The target is an Ecp2 effector protein domain-containing protein from leotiomyceta.

Target sequence: MRANILFALAASLLLTYASPVHPKRKDRCITMALYQDNDCQIPVPGTGNTTVNAGTCDTNVKTGWLSAIIIANNELDLDPKWPHGPEFYERNNCAVGQKRHGYSGKMGPCLRNFGFVANAVGLW

Starting nanobody, numbered sequentially along the chain: EVQLLESGGGEVQPGGSLRLSCAASGFTVSRYEVSWYRQAPGKQREWVSTINPFGFIDYAESVKGRFTISRDNAKNTLYLQMSSLRAEDTAVYYCAKGEKEVKGPGEHIFEYYYWGQGTLVTVKP

Predicted starting complex, target first:
Amino acid sequence: MRANILFALAASLLLTYASPVHPKRKDRCITMALYQDNDCQIPVPGTGNTTVNAGTCDTNVKTGWLSAIIIANNELDLDPKWPHGPEFYERNNCAVGQKRHGYSGKMGPCLRNFGFVANAVGLW
Amino acid sequence: EVQLLESGGGEVQPGGSLRLSCAASGFTVSRYEVSWYRQAPGKQREWVSTINPFGFIDYAESVKGRFTISRDNAKNTLYLQMSSLRAEDTAVYYCAKGEKEVKGPGEHIFEYYYWGQGTLVTVKP
Repeated sequence: MRANILFALAASLLLTYASPVHPKRKDRCITMALYQDNDCQIPVPGTGNTTVNAGTCDTNVKTGWLSAIIIANNELDLDPKWPHGPEFYERNNCAVGQKRHGYSGKMGPCLRNFGFVANAVGLW
Repeated sequence: EVQLLESGGGEVQPGGSLRLSCAASGFTVSRYEVSWYRQAPGKQREWVSTINPFGFIDYAESVKGRFTISRDNAKNTLYLQMSSLRAEDTAVYYCAKGEKEVKGPGEHIFEYYYWGQGTLVTVKP
């Protein structure tokens, strides 16, 4: 009984320590704060931060945004090429042939001046 | 090193079909925006089709309904299935890789394409 409890706790702790600060995921993810203004001052209302997984297109922020800050970036990326970050899209999808603007995954800077109201974000 | 090797070109009768292949190395095709372009003699290179990492596809108006872009992730290969070919489709066809380049910390990313050597498609008169 005590040995089973200790093994379960040790296994739980190992899984916790093996994961990044965010819950472990198979692919890279980023977490962003989104803003209604062009200077990262007025948060998009009604939601917390937005997390986007690699290879996905997120369309859930219905009001759109004009600026963003990356507040977390999972460093596990199997592609050894350029630091990948969010790509913002004008329409509510990540289709080709629309206004878009991409950034690196560097945390901290206010991502702004896209020239459009973003309504979708993809990570590639 | 990024490499793109086109194949599958040849001569075909009007109304015929061809499938072009672009074998890629040095990157994972499914993680990038990849495109087909073509260049007819004496003309500028023109865009034909693009597939992006999210699976969205678009085509030039002149090829919609006749051409289909696809990829095979296990083979790391991009395809262009061409059907109902016309004389105006005669060109050298190139595949291209989209690229992001970080200009500075948290700032603009430039896009440019790596190109293959091309494969010639000739549609007989």

All structures and binding outcomes here are computed predictions, and none has been tested by experiment.

The substitution I109Q, in the binder's CDR3, leaves the ranking about level with the starting design. I109 lies against target G102 and Y103, whereas glutamine keeps only the G102 contact. The contact between this position and Y103 therefore seems to matter little. The starting design remains the reference, the best design so far, from which each variant is made.

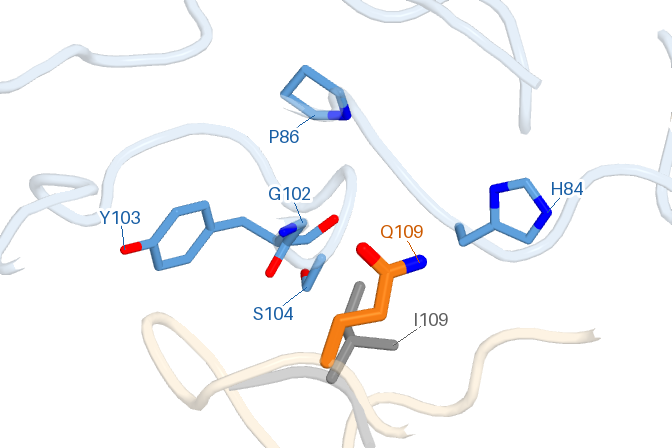
I109Q beside target G102 and Y103, with the old side chain in gray, the new one in orange and target residues in blue. Each close-up shows one of several predicted models, with close polar atoms joined by dashes; only those that persist from model to model count as bonds in the text.

G106Y, also in CDR3, gives a large predicted loss. The glycine only grazes target Y103, S104, P109 and L111, and with tyrosine the binder cannot be placed on the target with confidence. The loop may need the small size or backbone freedom of glycine, which is retained.

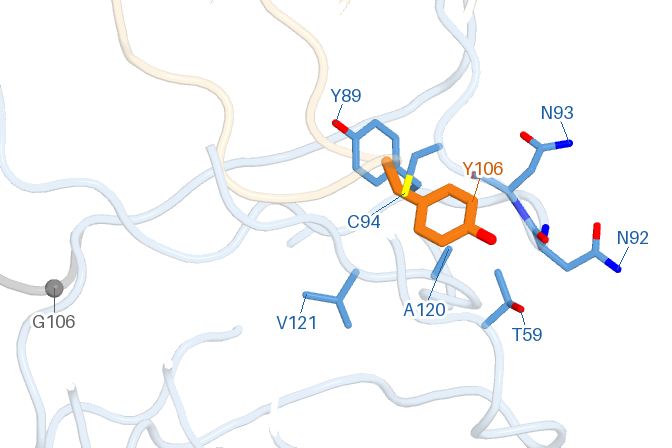
The G106Y variant laid onto the reference pose, with target Y89, N92, N93 and C94.

With F54W in CDR2, predicted binding is much weaker. F54 sits in a pocket formed by target G55, T56, C57, Y89, C94, G122, L123 and W124. The variant adopts a different pose, in which tryptophan meets only target A54, G55 and W124. The larger indole ring probably does not fit the space that holds a phenyl ring.

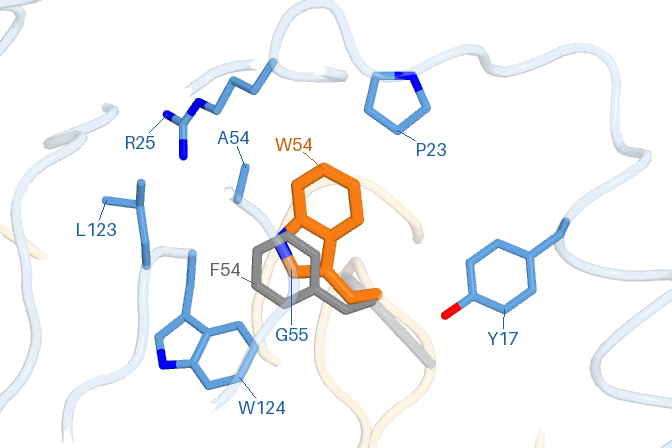
F54W, with the old binder laid onto the new pose near target A54, G55 and W124.

The CDR1 variant R31W ranks higher than the reference. Arginine forms a salt bridge with target D79, while tryptophan rests against target R25 in a shifted pose. Binder K100 also gains contact with target P83, and binder E107 forms hydrogen bonds with target S104, including one between the backbones. An indole face suits packing against an arginine side chain, although the benefit may also come from the added CDR3 contacts. This variant becomes the reference.

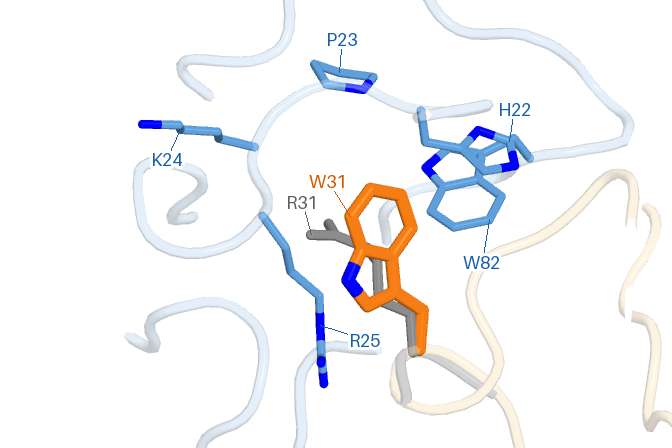
R31W, with the old binder laid onto the new pose near target K24, R25 and W82.

F27I, in CDR1, is inferior by the score and is not kept. Neither side chain makes a lasting contact with the target, yet binder E107 loses its backbone hydrogen bond to target S104 and its packing against target P109 and L111. The effect appears indirect, perhaps because F27 supports a CDR1 shape that influences how the whole binder sits.

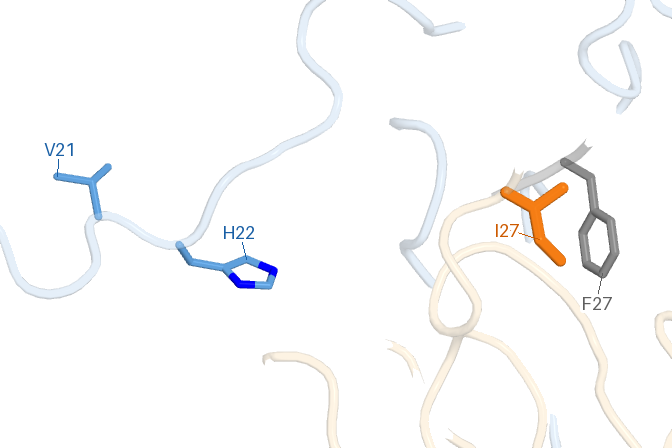
F27I, shown with target V21 and H22.

W31S produces a predicted loss. The small serine gives up the packing against target R25 and only brushes target W124. The pose shifts, and binder K100 and I109 both lose contact with target P83, suggesting that the residue at position 31 affects the seating of CDR3.

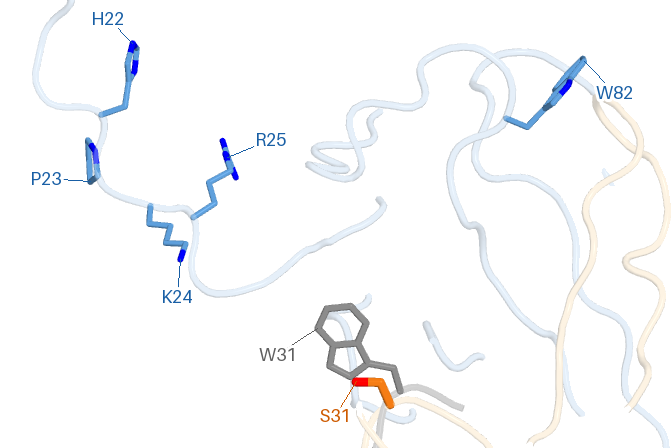
W31S, shown with target K24, R25 and W82.

The CDR2 variant N52V ranks far below the reference. N52 forms a hydrogen bond with the backbone of target C94 and lies against target V96, whereas the valine variant yields no reliable pose. A valine side chain cannot make that hydrogen bond, which plausibly helps hold CDR2 at the pocket occupied by binder F54.

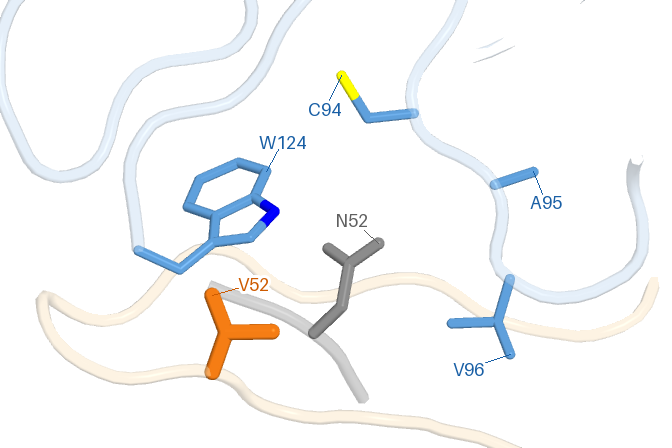
N52V, shown with target C94, A95 and V96.

Predicted binding is also much weaker with F54Q. Of the pocket residues that surround the phenylalanine, glutamine contacts only target G55. As the pose shifts, binder W31 moves from target R25 to V21, binder E33 leaves target W124, and binder N52 loses its hydrogen bond to target C94. A flexible, polar side chain appears to be a poor replacement for the ring in this largely nonpolar pocket.

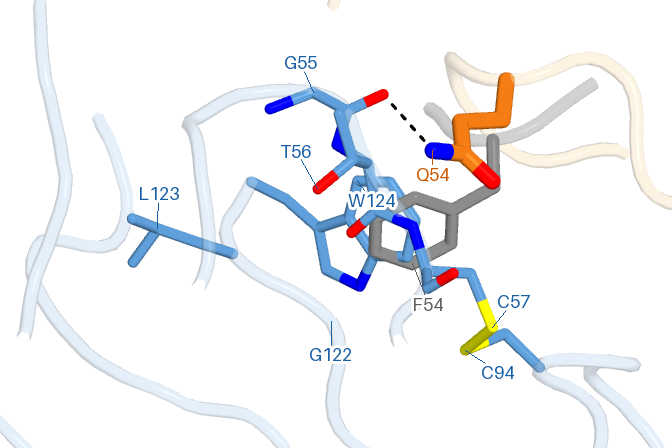
F54Q, shown with target G55, C57, C94 and W124.

E111L, in CDR3, brings a predicted gain. The glutamate forms a salt bridge with target R100 but also lies close to the negative charge of target E87. Leucine makes only glancing contact with target R100 and W124, so relief of charge repulsion is a likelier explanation than new packing. Elsewhere, binder K100 gains a hydrogen bond to the backbone of target W124 and loses contact with target P83, while binder Y32 leaves target W82. The reference now carries R31W and E111L.

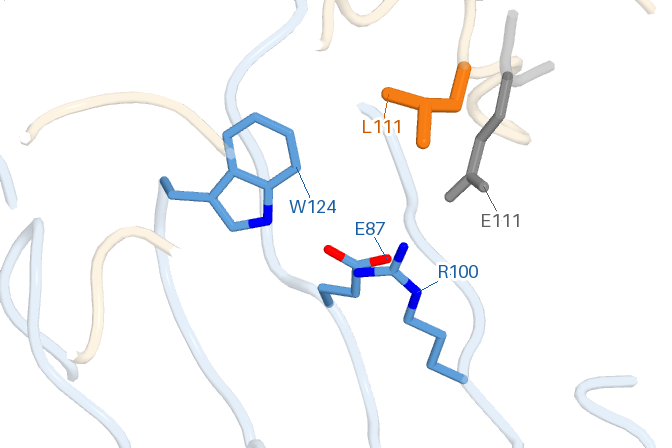
E111L, shown with target E87, R100 and W124.

Against this reference, W31Q ranks lower. Glutamine still lies against target R25, but the pose shifts, and binder E107 loses its hydrogen bonds to target S104 and its contact with target K106. Reaching R25 is apparently not enough, and the broad, rigid tryptophan ring may be what steadies the pose.

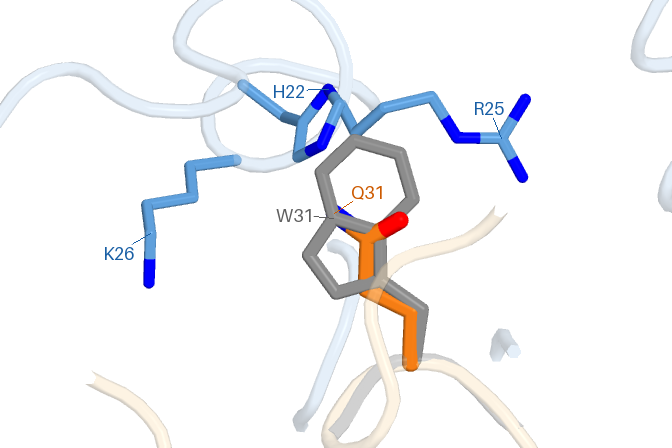
W31Q, with the old binder laid onto the new pose near target H22, R25 and K26.

F54I is far inferior by the score. Isoleucine retains only target G55 and W124 from the pocket. Binder Y32 regains target W82, but both Y32 and its neighbor E33 lose target W124, and binder F56 loses target N93. Hydrophobicity alone does not seem sufficient: taken with the tryptophan and glutamine variants, this result points to a need for the size and flat shape of phenylalanine.

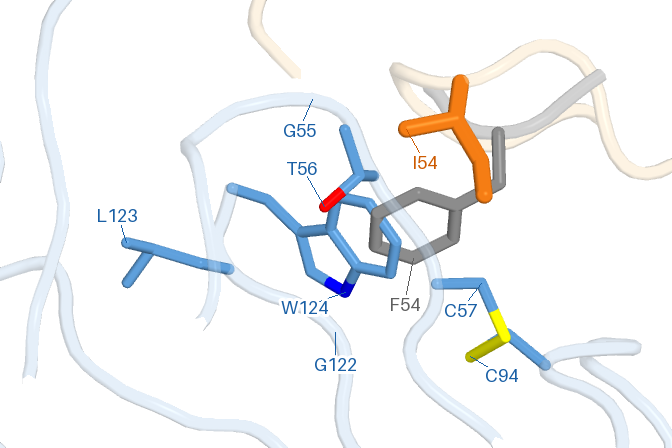
F54I, shown with target G55, C57, L123 and W124.

The CDR3 substitution K100Y weakens predicted binding. Lysine lies along target W124 and forms a hydrogen bond with its backbone. Tyrosine keeps the packing but trades that bond for a hydrogen bond and packing with target E87. The new contacts do not compensate, possibly because a positive charge is better suited to a site beside the acidic E87.

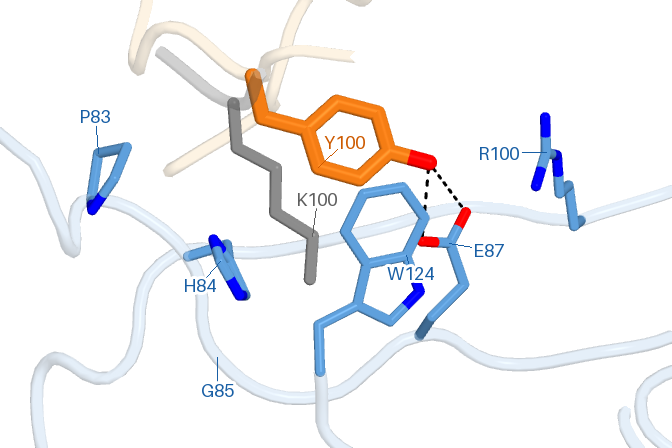
K100Y, shown with target H84, E87 and W124.

W31R, which restores the starting residue, results in a predicted loss. Arginine gives up the contact with target R25 and only skims target W124, without recovering its earlier salt bridge to target D79. Like serine and glutamine it lacks an aromatic face, and its charge may be unfavorable near the target's basic K24, R25 and K26.

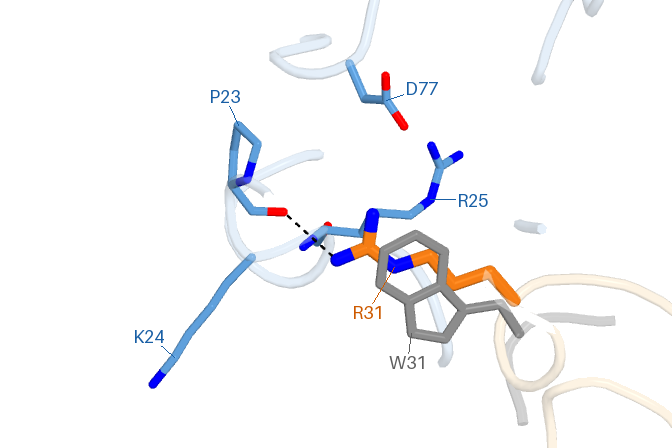
W31R, shown with target K24, R25 and D77.

The CDR1 variant Y32S ranks lower, leaving the reference unchanged. Y32 rests against the rings of target H84 and W124, whereas serine makes only marginal contact with W124. The short side chain probably cannot supply the surface needed to span these two residues.

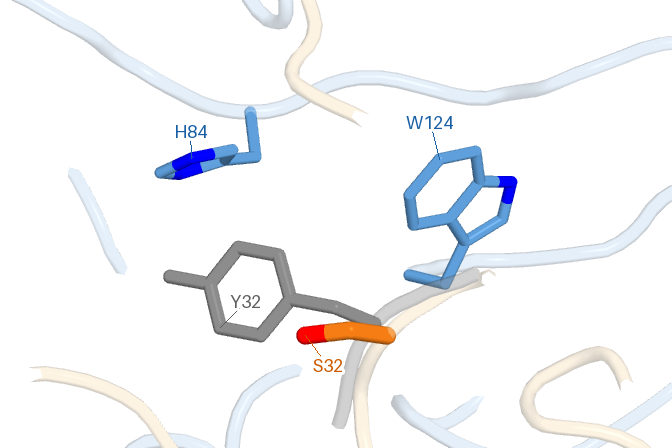
Y32S, shown with target H84 and W124.

L111Y, in CDR3, is superior by the score and becomes the reference. Where leucine scarcely reaches the target, tyrosine lies against target E87 and R100 and forms hydrogen bonds with E87 and the backbone of target G102. Binder W31 also moves from target R25 onto K24 and K26, and its backbone forms a hydrogen bond with K24. Tyrosine seems to suit this charged patch because it offers reach and a hydroxyl group without the negative charge of glutamate.

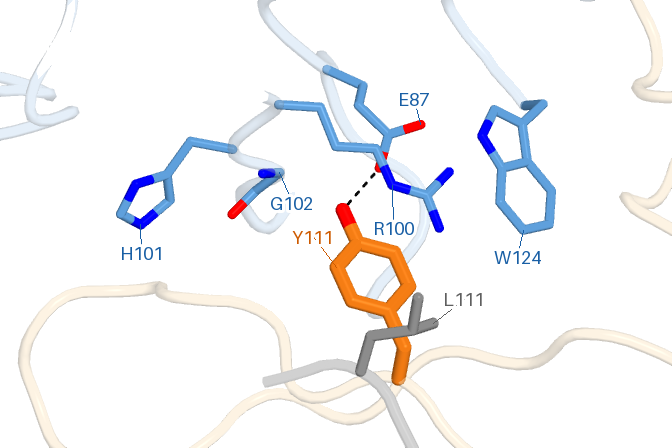
L111Y, shown with target E87, R100 and G102.

The best design overall differs from the start by R31W and E111Y. It ranks far higher than the starting design, and its interface is predicted with confidence.

Final sequence: EVQLLESGGGEVQPGGSLRLSCAASGFTVSWYEVSWYRQAPGKQREWVSTINPFGFIDYAESVKGRFTISRDNAKNTLYLQMSSLRAEDTAVYYCAKGEKEVKGPGEHIFYYYYWGQGTLVTVKP

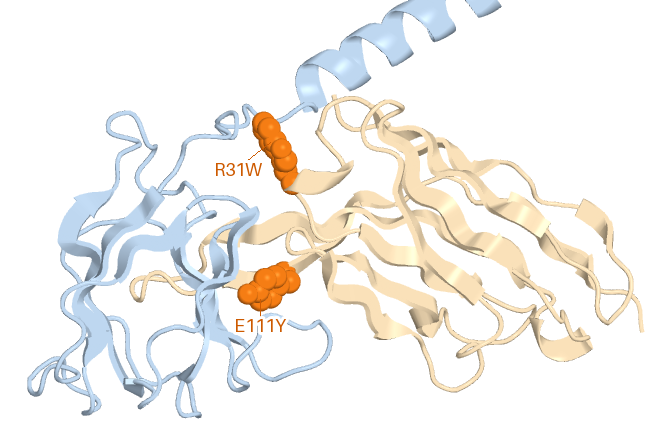
The final complex, with the target in pale blue, the binder in pale orange and the side chains that differ from the start, W31 and Y111, as orange spheres.

Against this target, the predictions favor a binder anchored by CDR2. Binder F54 fills the pocket that includes target C57, Y89, C94 and W124, while binder N52 forms a hydrogen bond with the backbone of target C94. In CDR1 they favor aromatic side chains, with W31 against the target's basic K24 to K26 segment and Y32 against target H84 and W124. In CDR3 they favor lysine at position 100, which in the final model pairs with target E87 and bonds to the backbone of target W124, and tyrosine at position 111, which links target E87, R100 and G102. Binder position 109 accepts either isoleucine or glutamine.

The largest predicted losses come from replacing binder F54 with a bulkier, branched or polar side chain, N52 with valine, or G106 with tyrosine. The predictions also disfavor an acidic residue at binder position 111, close to target E87, and the loss of the aromatic rings in CDR1, including that of F27, which makes no steady contact with the target.